A cysteine, set in a strand alongside methionine, alanine and leucine, marked the site studied on a DUF4314 domain-containing protein from Schlesneria. The binder was a nanobody (VHH), numbered here sequentially along its chain. All structures and effects on binding came from computation rather than experiment.

Target sequence: MARKKASGGLEGKRIRVRDGVTSPEFADVSFGGWTGVVTEVTGKPPSLKLVIEWDGETLGKMPRDYVTRCESQQLFYQMACLNEADVELLG

Starting nanobody: QVQLVQSGGGLVQAGGSLRLSCAASVRTFSELILGWYRQAPGKQRELVADIDGDGDTDYADSGKGRFTISRDNAKNTVYLQMNRLKPEDTAVYYCHALSPYDVAIFAWGQGTQVTVSS

Predicted structure:
């Protein structure tokens, strides 16, 4: 979503998911250490939500069973939505 | 899980029009950010248009001026009107919904093929 956001927004930033964070859809799947780029920010402070597109490194190590589970439920495994508090900026 | 069911795709001649529809099975529809993405073979899925709960719209450059996103909250449905279609618009189109309040509401439709012949 290319909507204008507040200056200095997180869109386009690289992130790493904090240890202990799991998939909102599959609580048994760890996202800890996964990396990607924020493609959209929504919600309001202090509860921003980030849409993340996983990078090639993460896609390459992604568990196959997670991909299969996503596909069986019409979830797009290459993107996810997470709370801002669950990620850290890289850089 | 939010279910998004799409309709309205198909084959059309260049210069033609199509309207895509996507119905959602969720009580919080009016709060959702709704969008349309597309994916051509061998390419990444890309945003086409979105509309938020206040009715504010945004469009990718590739369809700006030709595509119109709209929503009907009474019918829990989002639409993409596509005019002056070009062969480059050929792709699978996916509707998408996300919540500004709940990360677990992040859903995709099943996809509908749009094919634009010259």
């Amino acid at each position: 979503m290319a909507r204008k956001k507040a200056s200095g927004g997180l869109e386009g930033k690289r992130i790493r998911v904090r240890d202990g964070v799991t998939s909102p859809e599959f609580a048994d799947v760890s996202f800890g250490g996964w990396t990607g780029v924020v493609t959209e920010v929504t919600g309001k402070p202090p509860s921003l939500k980030l849409v993340i597109e996983w990078d090639g490194e993460t896609l390459g190590k992604m568990p196959r069973d997670y991909v299969t589970r996503c596909e069986s439920q019409q979830l797009f495994y290459q993107m996810a939505c997470l709370n801002e508090a669950d990620v850290e900026l890289l850089g | 899980q939010v279910q998004l069911v799409q309709s309205g795709g198909g084959l059309v001649q260049a210069g033609g029009s199509l309207r895509l529809s996507c119905a959602a099975s969720v009580r919080t529809f009016s709060e959702l950010i709704l969008g349309w993405y597309r994916q051509a073979p061998g390419k990444q899925r890309e945003l086409v248009a979105d509309i938020d709960g206040d009715g504010d719209t945004d469009y990718a450059d590739s369809g700006k001026g030709r595509f119109t996103i709209s929503r009907d909250n009474a019918k829990n449905t989002v639409y993409l009107q596509m005019n002056r279609l070009k062969p480059e618009d050929t792709a699978v189109y996916y509707c998408h919904a996300l919540s500004p309040y709940d990360v677990a509401i992040f859903a995709w439709g099943q996809g509908t093929q749009v094919t634009v012949s010259s």

## Step 1: D58N

With D58N, the modelled interface deteriorated sharply. Asp58, in CDR2, had rested against the target's Ala2 and hydrogen-bonded to its backbone. Asparagine kept the shape but removed the charge, and no reliable pose emerged. The carboxylate may have helped hold the target's basic N-terminal segment in this design.

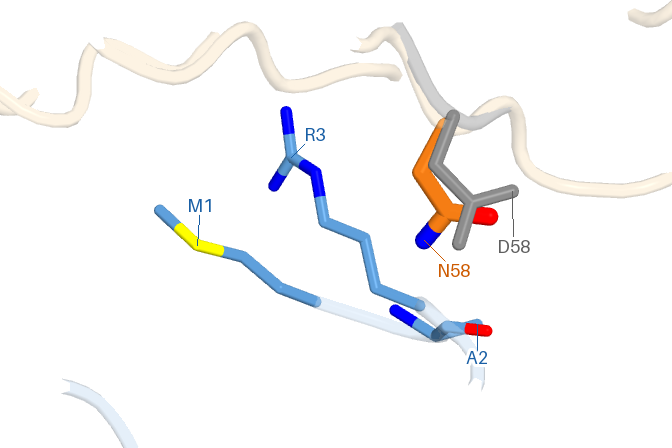
D58N overlaid on the earlier pose near target Met1, Ala2 and Arg3, with the old side chain gray, the new one orange and target residues blue. Here and below, any dashes link polar atoms that lie close in one sampled model; only those that persist from model to model count as bonds in the text.

## Step 2: F106L

F106L scored far below the running best, still the starting design. Phe106, in CDR3, had covered a nonpolar patch formed by the target's Val51, Met79, Ala80 and Cys81. The leucine variant could not be placed with confidence, perhaps because a smaller, branched side chain covered that patch less well than a flat ring.

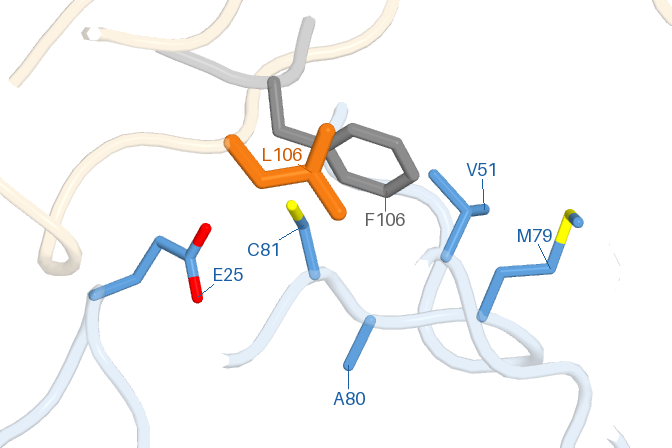
F106L beside target Val51, Met79, Ala80 and Cys81.

## Step 3: F106W

The modelled interaction became much weaker with F106W. Tryptophan preserved aromatic character but gave no dependable complex. Its larger ring system may not have fitted where phenylalanine lay between the target's Val51 and Met79 to Cys81.

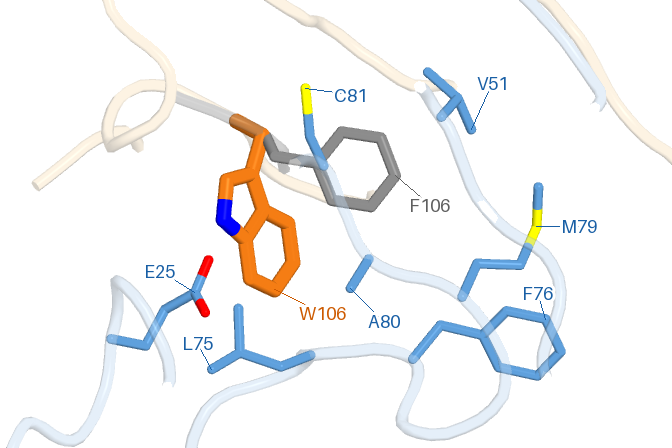
F106W superimposed on the earlier pose, near target Val51, Phe76, Met79 and Cys81.

## Step 4: F106Y

F106Y also scored far below the running best, and its binding geometry was uncertain. Tyrosine added only a hydroxyl to the original ring, but that group would need both room and a hydrogen-bond partner, which the nonpolar patch may not have offered.

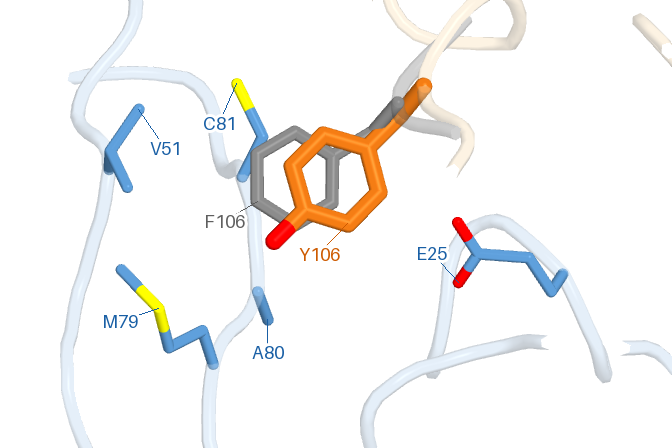
F106Y laid onto the earlier pose, with target Val51, Met79, Ala80 and Cys81.

## Step 5: I33Y

I33Y made the modelled interface deteriorate markedly. Ile33, in CDR1, had sat against the target's Thr42, whereas the tyrosine variant found no convincing pose. A long aromatic side chain was probably too bulky so close to that strand.

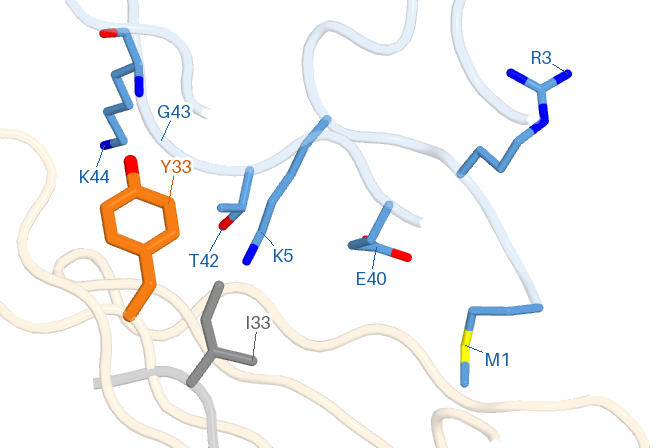
I33Y near target Glu40, Thr42, Gly43 and Lys44.

## Step 6: I33T

With I33T, the modelled interface improved. Threonine, branched like isoleucine but smaller and polar, kept the packing against the target's Thr42 and added a hydrogen bond to it.

Elsewhere, framework Tyr37 gained a hydrogen bond to target Thr39 and contact with Met79, and framework Gln44 settled against target Glu53. The binder's Pro100 loosened from Thr42. The benefit may therefore have come from both the new bond and a better seating of the framework. I33T was carried forward.

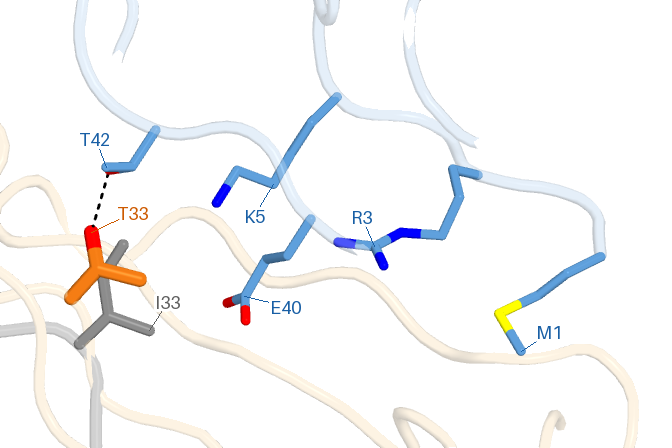
I33T beside target Glu40 and Thr42.

## Step 7: P100V

P100V scored below the new running best. Pro100, in CDR3, had only grazed the target's Thr42, Gly43, Ser47 and Lys49. Valine packed against Gly43 and formed a backbone hydrogen bond to Lys49, so the contacts did not explain the decline. Losing proline's restraint on the loop may have outweighed them.

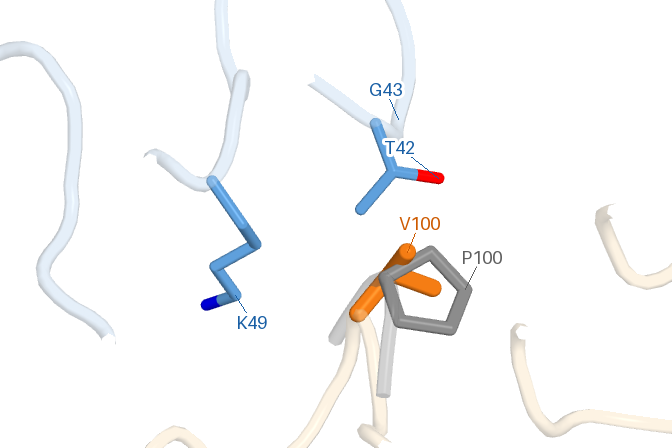
P100V with target Thr42, Gly43 and Lys49.

## Step 8: S99N

The modelled interaction grew far weaker with S99N. Ser99, in CDR3, had lain at the fringe of the target's Thr42 and Lys49. Asparagine made no persistent contact, the pose shifted, and the binder's Val103 lost its packing against target Asn83. This suggested that serine mattered mainly for loop shape.

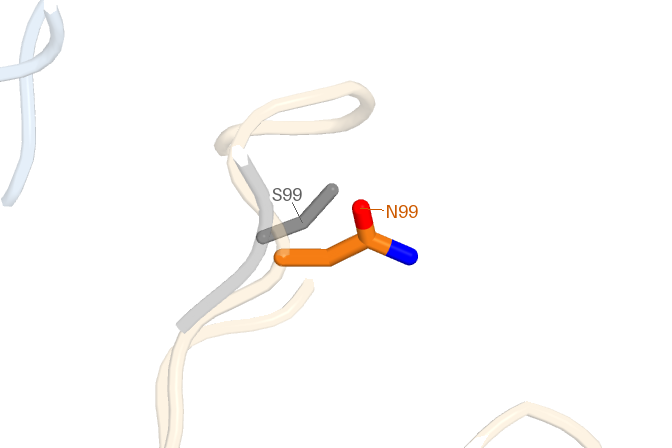
S99N, with no target residue close enough to be drawn.

## Step 9: S99T

S99T caused a large deterioration of the modelled interface, leaving no trustworthy pose. Threonine retained the hydroxyl and added just a methyl group. Since serine had hardly reached the target, the likelier problem, as with asparagine, was extra bulk within the binder's own loop.

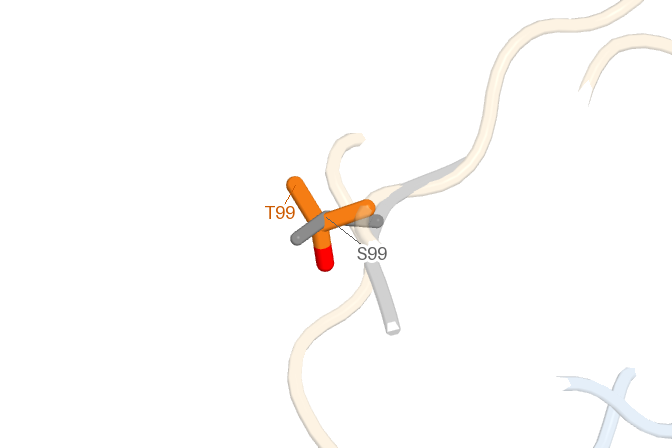
S99T overlaid on the earlier pose, with no target residue near enough to show.

## Step 10: D50R

D50R scored far below the running best. Asp50, in CDR2, had formed a salt bridge with the target's Lys5 while pressing against the like-charged Glu40. Arginine might have paired with Glu40, but no stable placement was predicted. Its length, or its positive charge near the target's basic N-terminus, may have interfered.

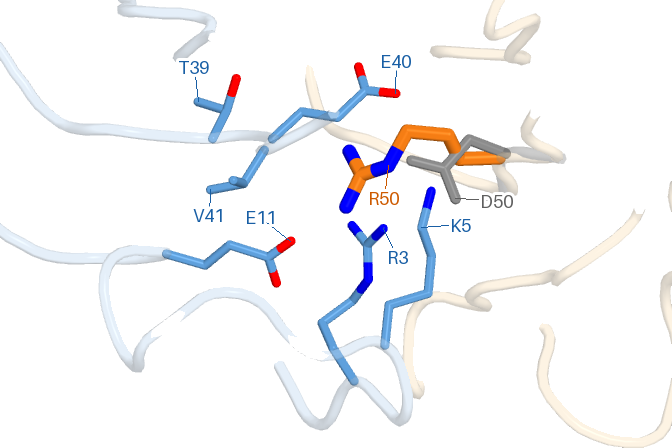
D50R superimposed on the earlier pose, near target Arg3, Lys5 and Glu40.

## Step 11: F106H

With F106H, the modelled interaction was much weaker and the pose unresolved. Histidine offered a smaller, polar ring to the target's Val51, Met79, Ala80 and Cys81. Together with the earlier replacements, it suggested that this patch required both the shape and the nonpolar character of phenylalanine.

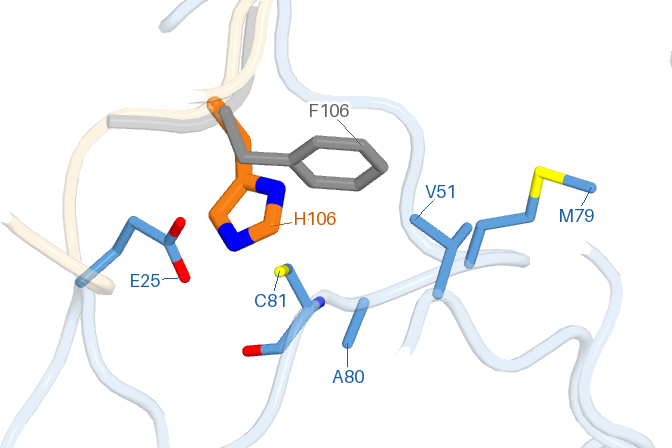
F106H laid onto the earlier pose, beside target Val51, Met79, Ala80 and Cys81.

## Step 12: V103F

The modelled interface deteriorated severely with V103F. Val103, in CDR3, had nestled among the target's Pro24, Lys49, Cys81, Leu82 and Asn83. Phenylalanine yielded no credible pose, probably because a recess that suited valine could not take a ring.

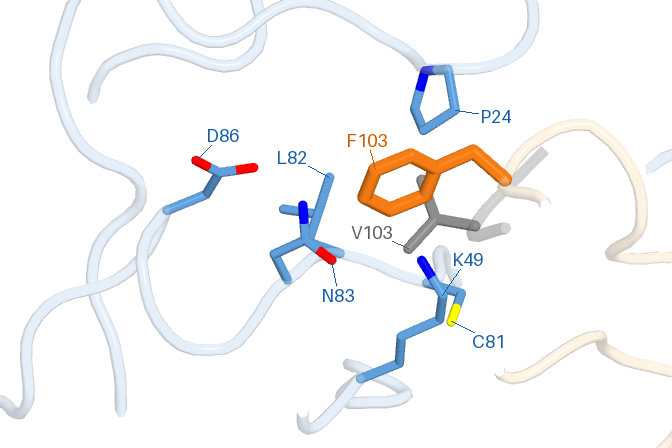
V103F among target Pro24, Lys49, Cys81, Leu82 and Asn83.

## Step 13: P100L

P100L scored far below the running best. Proline's light contact with the target around Thr42 and Lys49 gave way to an uncertain pose. Like valine, leucine removed the ring that constrained the backbone, and its greater length may have added crowding.

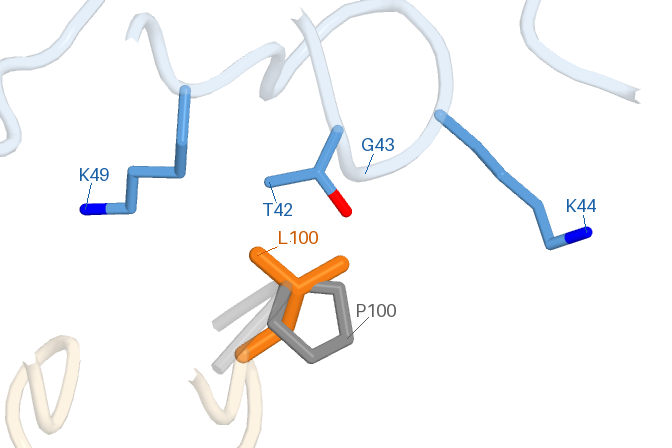
P100L near target Thr42, Gly43, Lys44 and Lys49.

## Step 14: H96P

H96P left the modelled interaction far weaker, with no reliable pose. His96, at the base of CDR3, had hydrogen-bonded to the target's Glu40. Proline could not supply that bond and may also have distorted the backbone leading into the loop; the two effects could not be separated.

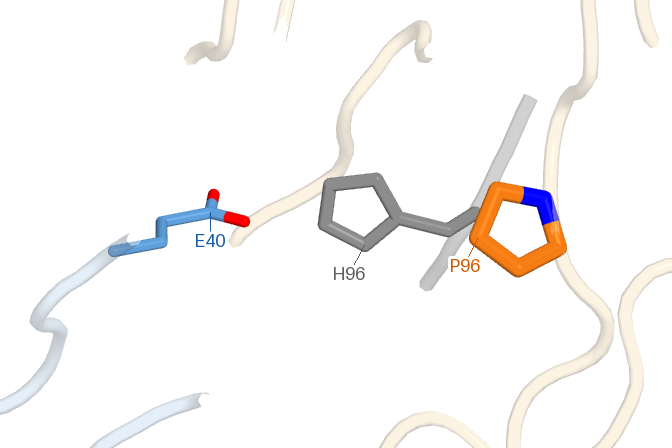
H96P overlaid on the earlier pose, opposite target Glu40.

## Step 15: A104S

With A104S, the modelled interface improved. Alanine and serine at this CDR3 position both merely brushed the target's Pro24 and Glu25, so the contacts offered no explanation. A hydroxyl may simply have suited this partly polar rim. A104S joined I33T in the running best.

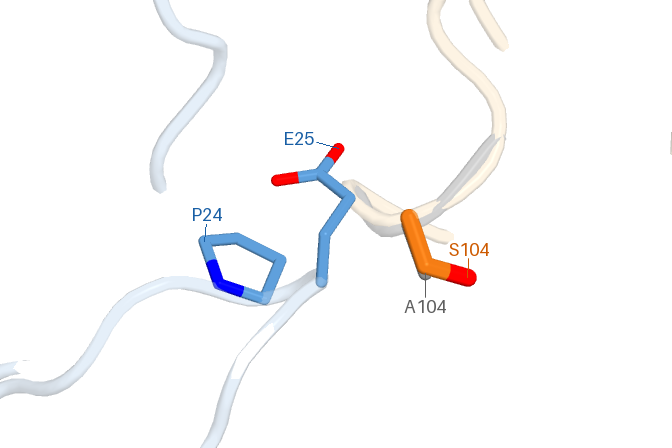
A104S beside target Pro24 and Glu25.

## Step 16: D50N

The modelled interaction became stronger with D50N. In the running best, Asp50 had formed a salt bridge with the target's Arg3 but lay near Glu11 and against Glu40, both negatively charged. Asparagine gave up the bridge, kept the packing and hydrogen-bonded to Glu40. The binder's Asp58 also no longer sat near Glu11.

Turning repulsion into a hydrogen bond, without arginine's bulk or charge, probably outweighed the lost bridge, whose partner had varied between models. D50N was carried forward.

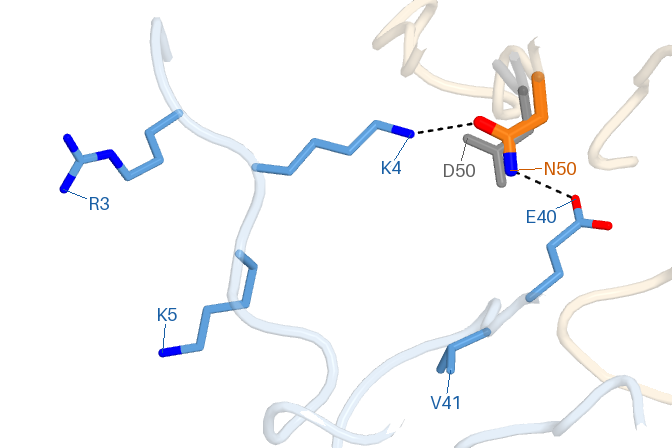
D50N with target Arg3, Lys5 and Glu40.

## Step 17: D58N

D58N, now made on the updated running best, scored about level with it and was not kept. Asp58 only skimmed the target's Lys4, and asparagine similarly skimmed Lys5. The contact with Ala2 seen in step 1 was already absent, which may explain why the same change now mattered so little.

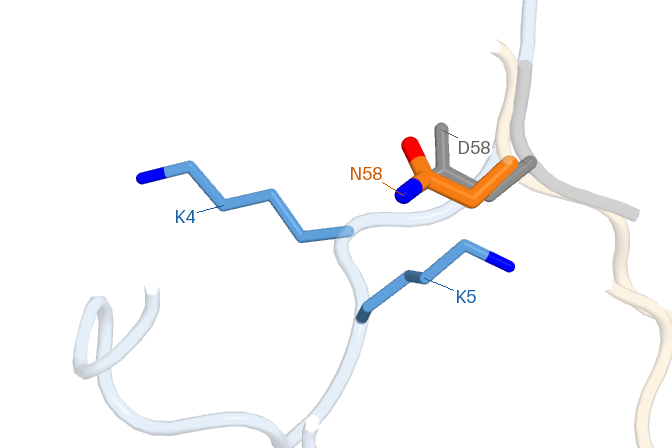
D58N near target Lys4 and Lys5.

## The final design

The best design overall combined I33T, D50N and A104S. It scored far above the starting nanobody, and its interface was predicted with confidence.

Final nanobody: QVQLVQSGGGLVQAGGSLRLSCAASVRTFSELTLGWYRQAPGKQRELVANIDGDGDTDYADSGKGRFTISRDNAKNTVYLQMNRLKPEDTAVYYCHALSPYDVSIFAWGQGTQVTVSS

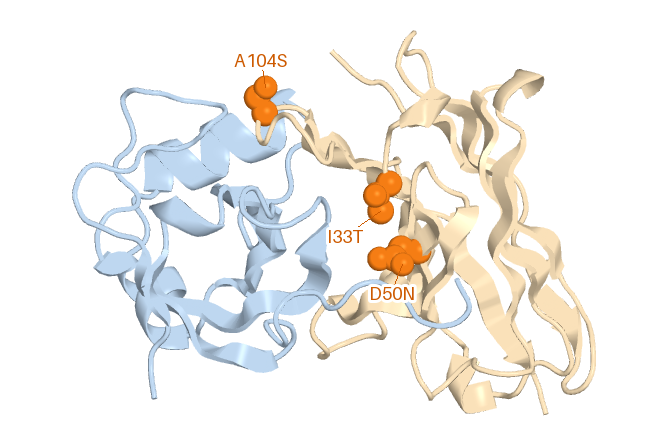
The final complex, with the target pale blue, the binder pale orange and the side chains that differ from the start as orange spheres.

## What the predictions favored

On the nonpolar side of the site, the predictions favored a close fit: binder Phe106 over target Val51 and Met79 to Cys81, and compact Val103 between target Pro24, Lys49 and Cys81 to Asn83. Binder Leu98 packed against Thr42 and Val51, while framework Trp108 and Arg45 covered Phe76, although these three were never varied.

Along the target's polar strand, they favored uncharged hydrogen-bonding side chains. Binder Thr33 paired with Thr42, and Tyr37, Asn50 and His96 converged on Glu40, with Tyr37 also reaching Thr39. Within CDR3, Ser99 and Pro100 were best retained despite their scant contacts, and serine was preferred to alanine at 104.

The predictions disfavored bulkier side chains at binder positions 33, 99 and 103, either charge tested at 50, proline at 96, and every replacement tried for Pro100 or Phe106. Contacts with the target's N-terminal segment shifted between models and appeared a less dependable anchor than Glu40, Thr42 and the patch around Cys81.